Designing a minibinder against a Polaromonas DUF2934 protein

The target is a DUF2934 domain-containing protein from Polaromonas, and the sequence used here may be one domain of it.

Target sequence: MTPDPTPEPEPAPELSEEKINEAHDAWCRAYEHVWADLSKGAYDKAAVQKAADEHWQRSPKSSPVMVASTEFTKTTQKPDGAG

The site combines a helical stretch of the target, from K19 to L38, with a second region from W56 to S69 that includes the loop P60 to S63. Target loop residues E14 and L15 also contribute. The binder has 75 residues and meets this surface with its helices 2 and 3 and the loop between them.

Starting binder: PSLKEIGEKELKEILEEARRELKGNPEKIKYAEKDFEEMKEGVDFIVRKGFSEEYIKEIISAMIVGAKIFVRQLT

A model of the two together, with the target as the first chain:
Amino acid sequence: MTPDPTPEPEPAPELSEEKINEAHDAWCRAYEHVWADLSKGAYDKAAVQKAADEHWQRSPKSSPVMVASTEFTKTTQKPDGAG
Amino acid sequence: PSLKEIGEKELKEILEEARRELKGNPEKIKYAEKDFEEMKEGVDFIVRKGFSEEYIKEIISAMIVGAKIFVRQLT
């Protein structure tokens, strides 16, 4: 008679895979929303969505609003300093 | 309570948990405290953007999960 291992349900941890995925999705939507707002809708949606995912992977603790604002500012500045 | 206070309270609770888990490692605690000050600035920045209250809550909630991911990586 082998005892049947009954997995005890653990309390749903705040850092479950589900919670992480929900946060990832909300984070990326906020990033895109800020970009859309700053560009007045004139942005490459696929490129912005890809950038949002990359930023999330690098720094999930960051504010998506702050990151998007910073990145948008970079696109409106000339990287070479050309006047 | 303001949305800024709600977000800061949640971040404070995460930092307190991190301090308990990092007990005995003052260098990592200092590192965490520095990053949490930056996270609080991020919350303030979101609140100042004038989004709807519900949207700000959603964004802050995502940042809170990100802060927990950060703490898990530290511990």
């Amino acid at each position: 008679m082998t005892p049947d291992p009954t997995p005890e349900p653990e309390p749903a941890p705040e850092l479950s895979e589900e919670k992480i995925n929900e946060a990832h999705d909300a984070w990326c939507r906020a990033y895109e929303h800020v970009w859309a707002d700053l560009s007045k809708g004139a942005y490459d949606k696929a490129a912005v969505q890809k950038a949002a995912d990359e930023h999330w992977q690098r720094s999930p603790k960051s504010s998506p609003v702050m990151v998007a604002s910073t990145e948008f500012t970079k696109t409106t500045q000339k990287p070479d300093g050309a006047g | 309570p303001s949305l800024k206070e709600i977000g800061e309270k949640e971040l404070k609770e995460i930092l307190e948990e991190a301090r308990r888990e990092l007990k005995g490692n003052p260098e990592k605690i200092k590192y965490a405290e520095k990053d949490f000050e930056e996270m609080k600035e991020g919350v303030d920045f979101i609140v100042r953007k004038g989004f709807s209250e519900e949207y700000i809550k959603e964004i802050i909630s995502a940042m809170i999960v990100g802060a927990k991911i950060f703490v898990r990586q530290l511990t």

Nothing here is measured at the bench: both the structures and the effects on binding are computed predictions. Each variant is made from the best design so far, called the incumbent, and compared with it.

1. Binder G42, in helix 2, only grazes target S63 and M66. What would you expect G42→E to do to binding, if anything? Prediction: Probably weaken it. The glutamate rests against target S63 and hydrogen bonds to its backbone. Elsewhere, binder D35 gains a salt bridge to target K61, while binder K68 loses one to target E14. Making room for a side chain may shift the binder at a cost the new bonds do not repay. The starting design remains the incumbent.

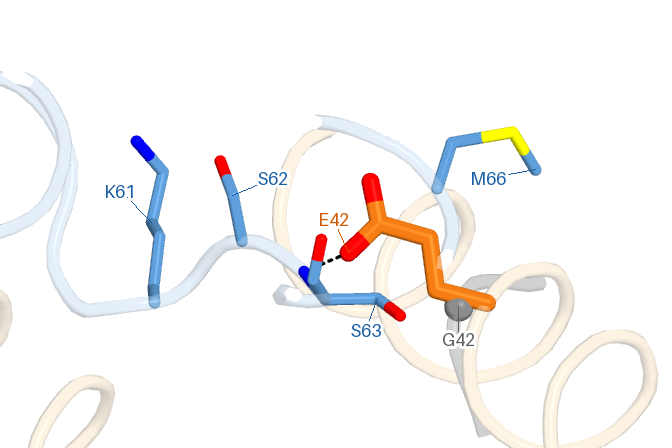
G42→E near target K61, S62, S63 and M66, with the old residue gray, the new one orange and the target's residues blue. These views use one predicted model apiece and draw its polar contacts as dashes; the text goes by what most predictions agree on, which may be fewer bonds.

2. Binder G66, in helix 3, lightly brushes target P60 and K61. In which direction does G66→E push predicted binding? Prediction: Steeply downward. The variant has no reliable modelled placement on the target, so its contacts cannot be read. A long, charged side chain plausibly finds no room where the helix passes the target loop. Glycine stays.

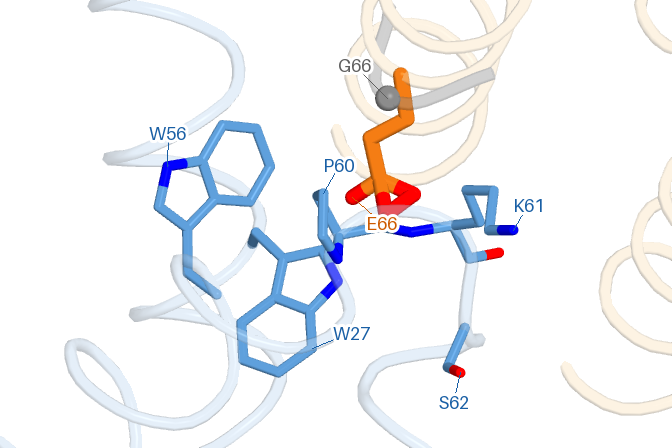
G66→E with target W27, W56, P60, K61 and S62.

3. Binder F51, in the loop between helices 2 and 3, lies against target V34 and V65. Is predicted binding diminished in the F51→Y variant? Prediction: No, it is about the same. Tyrosine keeps the contact with target V65 but not V34. Binder I59 also loses touch with target V65, and binder K68 loses its salt bridge to target E14. These contacts seem to have some slack, and the incumbent stands.

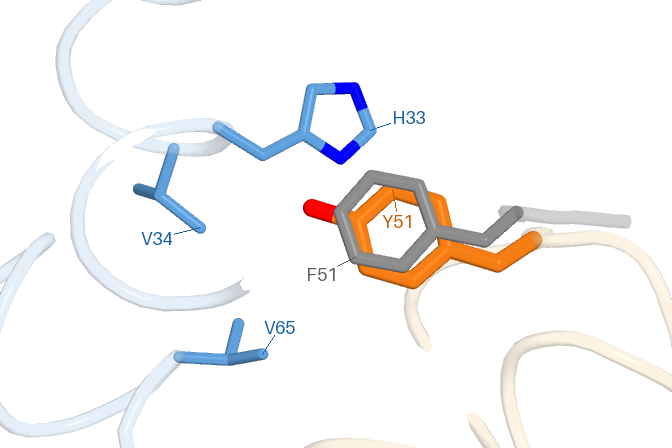
F51→Y with target H33, V34 and V65.

4. Binder I69, in helix 3, nestles among target L15, I20, W56 and P60. What effect on binding would you expect from I69→L? Prediction: Probably none. Leucine touches the same residues, which suggests that this hydrophobic patch accepts either branching pattern in a side chain of this size. The change is not carried forward.

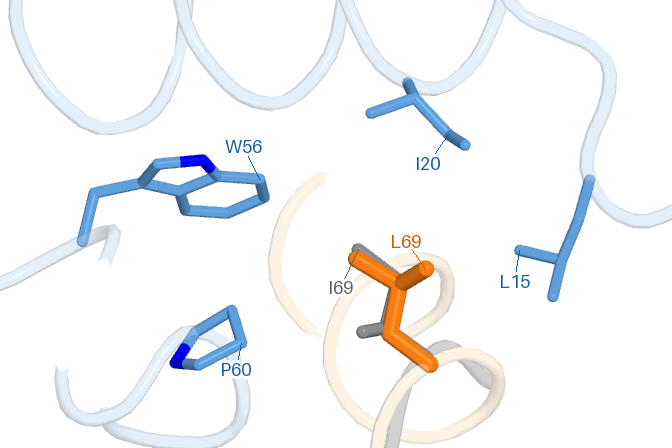
I69→L with target L15, I20, W56 and P60.

5. Binder I59, in helix 3, fits against target A30, P64 and V65. Which way does I59→Y move modelled binding? Prediction: Far downward. No dependable bound arrangement emerges. Isoleucine sits where the two main regions of the site meet, and the space there is probably too tight for a rigid ring tipped with a hydroxyl. Isoleucine stays.

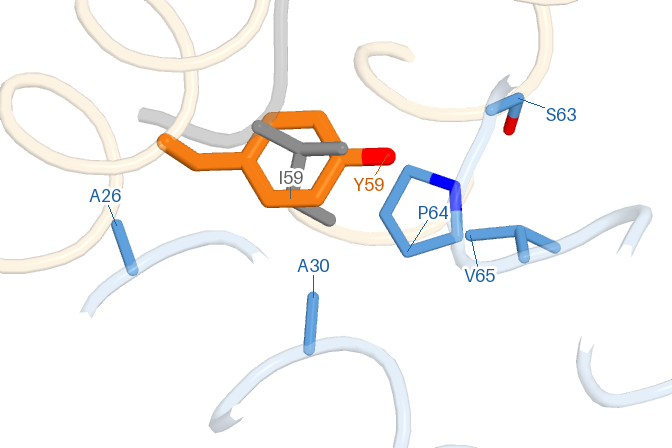
I59→Y with target A26, A30, S63, P64 and V65.

6. Binder F70, in helix 3, leans on target K61. Does F70→L diminish predicted binding? Prediction: No, it is essentially undiminished. Leucine makes no consistent contact with the target, so the ring's contact with the lysine appears to contribute little. With nothing gained, the incumbent keeps phenylalanine.

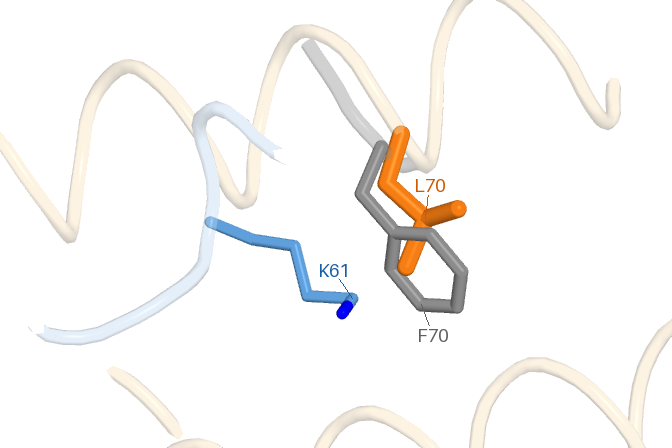
F70→L with target K61.

7. Binder E41, in helix 2, has only a glancing contact with target M66. What, if anything, should E41→D be expected to do to binding? Prediction: Probably nothing. Aspartate skims target M66 just as lightly. Shortening a peripheral side chain while keeping its charge presumably alters little that the target encounters, and the incumbent is unchanged.

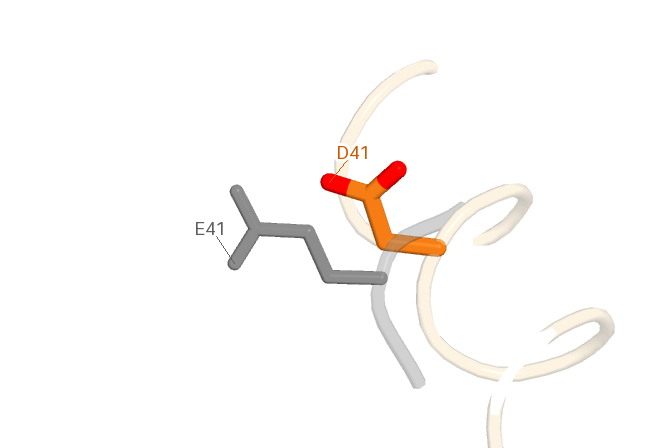
E41→D, with no target residue near enough to be drawn.

8. Binder I46, in helix 2, rests on target S63 and V65. In which direction does I46→T push computed binding? Prediction: Upward. Threonine hydrogen bonds to target S63 and still touches target V65, although binder A62 loses contact with target W27. The likely advantage is a match to a mixed surface, with a hydroxyl for the serine and a methyl group for the valine. This variant becomes the incumbent.

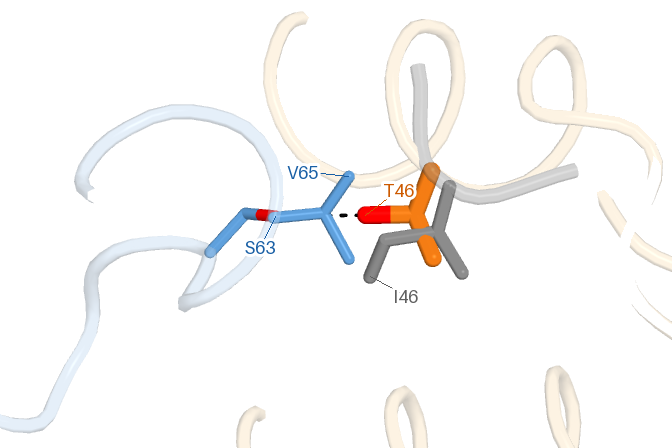
I46→T with target S63 and V65.

9. Binder A62, in helix 3, now sits against target A23. Is modelled binding diminished in the A62→R variant? Prediction: Yes, greatly. Arginine reaches target A26 as well as A23, but binder M63 loses its contact with target P64. Small residues let helices approach closely, so a long, charged one may wedge them apart and disturb the neighboring packing. Alanine stays.

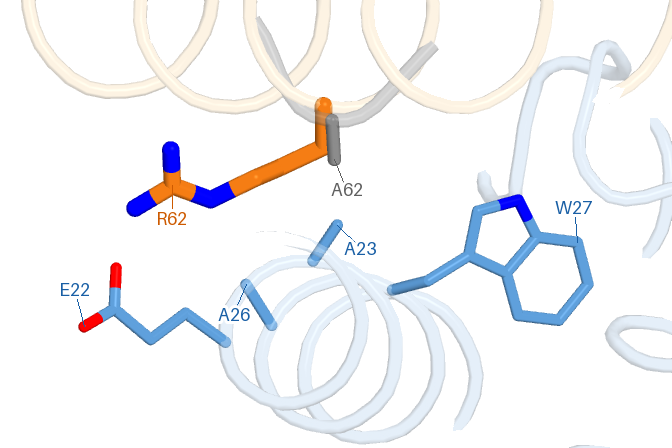
A62→R with target E22, A23, A26 and W27.

10. Binder M39, in helix 2, lies alongside target K61. How would you expect M39→Y to affect binding? Prediction: Probably weaken it a great deal. Tyrosine still touches target K61, and binder A62 regains target W27, so the contacts do not explain the loss. A stiff ring may fit this space less well than flexible methionine. The change is dropped.

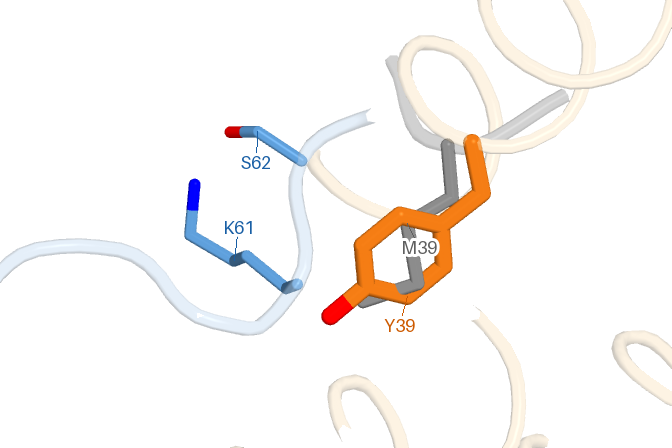
M39→Y with target K61 and S62.

11. Binder K49, in helix 2, is in contact with target V65. Which way does K49→L send predicted binding? Prediction: Downward. Leucine keeps that contact, while binder A62 regains target W27 and binder M63 loses target S62. The cause is unclear, though a branched hydrophobic side chain may suit this spot less than lysine, which can pack with its stem and leave its tip in water. Lysine stays.

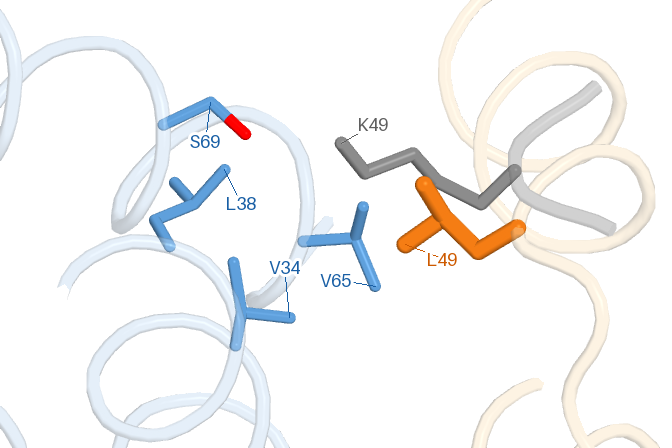
K49→L with target V34, L38, V65 and S69.

12. Binder D35, in helix 2, touches target K61 without forming a salt bridge. Is predicted binding diminished by D35→E? Prediction: No; it is enhanced. Glutamate keeps the contact and adds a salt bridge to target K61. Its extra methylene probably brings the polar tip within comfortable reach of the lysine's amino group. The new incumbent carries D35→E/I46→T.

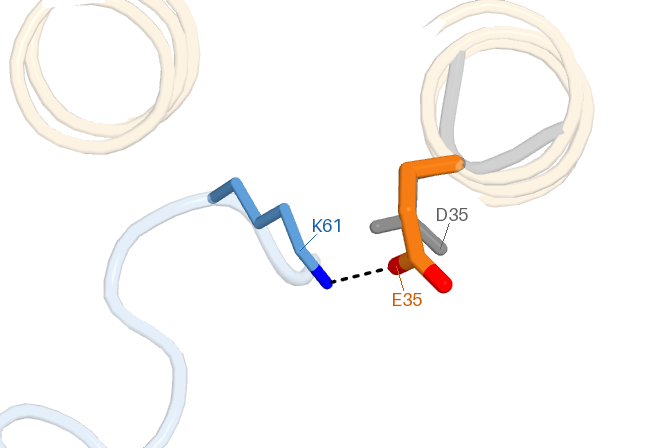
D35→E with target K61.

13. Binder E35 now lies against target K61 and pairs with its charge. What would you expect E35→W to do to binding? Prediction: Probably weaken it severely. Tryptophan still touches the lysine, but the salt bridge is gone, and binder F45 loses target S69. A bulky ring seems a poor substitute for a polar partner and may also displace helix 2. Glutamate stays.

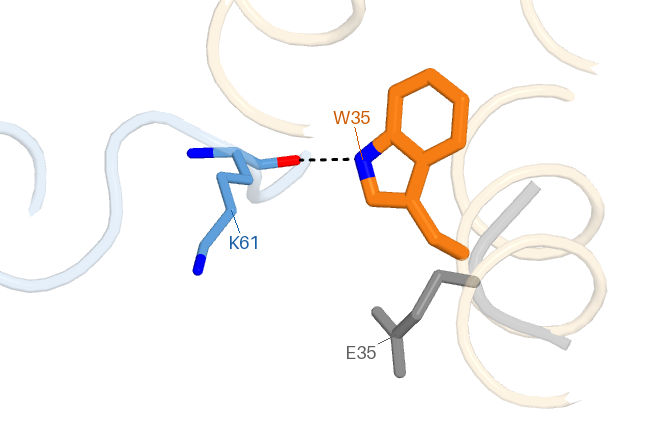
E35→W with target K61, the old binder superimposed on the new pose.

14. Binder G42, in helix 2, still makes only faint contact with target S63 and M66. In which direction does G42→S push modelled binding? Prediction: Downward. Serine settles against target M66, while binder F45 parts from target S69. Since both serine and glutamate fare worse, the helix probably seats best with no side chain here. The incumbent stands.

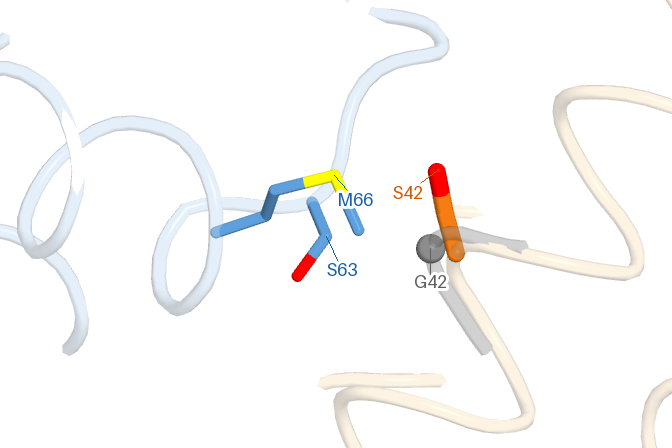
G42→S with target S63 and M66.

15. Binder E35 holds its salt bridge to target K61 in the incumbent. Is computed binding diminished in the E35→Q variant? Prediction: No, it holds about level. Glutamine lies against target K61 and hydrogen bonds to it. Because this neutral residue matches glutamate, whereas the shorter aspartate does not, reach and a polar bond appear to matter more than charge. The incumbent keeps glutamate.

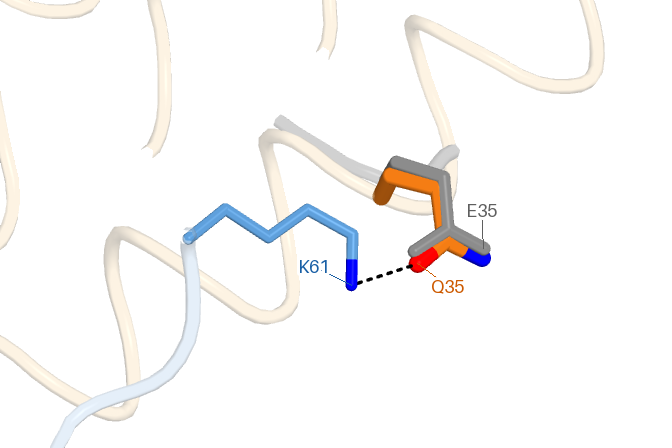
E35→Q with target K61.

16. Binder M39, a helical turn from position 35, also rests on target K61. What would you expect of binding after M39→E? Prediction: It probably weakens. Glutamate touches the lysine but forms no salt bridge with it. It may pay the cost of partly burying a charge without gaining a partner, and it may repel binder E35. Methionine stays.

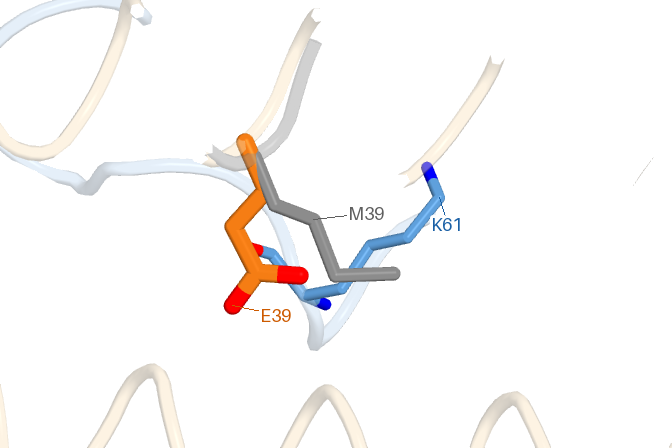
M39→E with target K61.

17. Binder G66, in helix 3, scarcely meets target P60 and K61. Which way does G66→F push predicted binding? Prediction: Sharply downward. The ring contacts target W27, W56 and P60, and binder A62 regains target W27. Along the target loop, however, binder M63 loses S62, binder I69 loses P60 and binder F70 loses K61. The ring probably props helix 3 away from that loop. Glutamate also fares far worse here, which points to size as the shared problem, and glycine stays.

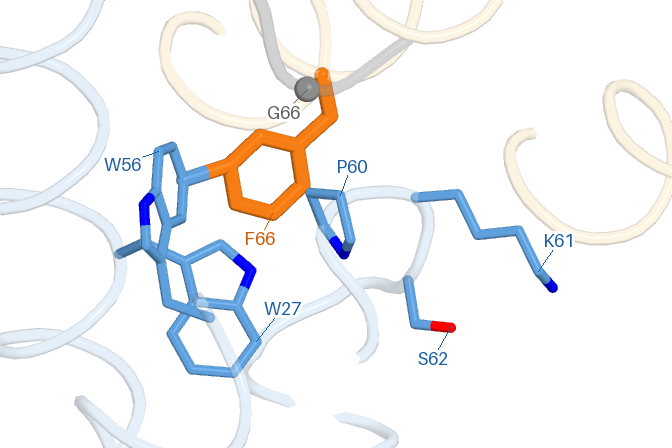
G66→F with target W27, W56, P60, K61 and S62.

The best design overall is variant 12, which carries D35→E/I46→T. It is predicted to bind far better than the starting design, and its interface is modelled with confidence.

Final binder: PSLKEIGEKELKEILEEARRELKGNPEKIKYAEKEFEEMKEGVDFTVRKGFSEEYIKEIISAMIVGAKIFVRQLT

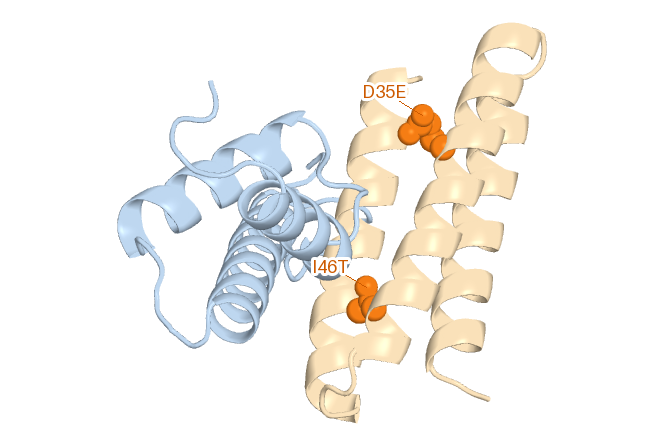
The final complex, with the target pale blue, the binder pale orange and the side chains changed by D35→E/I46→T as orange spheres.

What does this target want from a binder? The predictions favor a closely fitted, largely hydrophobic face on helix 3. Binder I59 meets target A30, P64 and V65, binder M63 covers target S62 to P64, and isoleucine or leucine at binder position 69 fills the patch around target L15, I20, W56 and P60. Binder F45 and V65 add packing, binder Y55 hydrogen bonds to target H33, and binder E58 pairs with target R29. No variant tests these last four residues or binder M63.

Toward the target's polar loop, the predictions favor polar partners of suitable length on helix 2: threonine at binder position 46 for target S63, and glutamate or glutamine at binder position 35 for target K61. They also favor keeping the binder's flexible M39 and K49 and its small G42, A62 and G66. Binder positions 41, 51 and 70 tolerate the conservative changes tried.

The predictions argue against enlarging those small residues, against large rings at binder positions 35, 39 and 59, and against glutamate at 39 or leucine at 49. A bigger side chain can touch more of this target and still lower predicted binding, probably by spoiling the fit of its neighbors.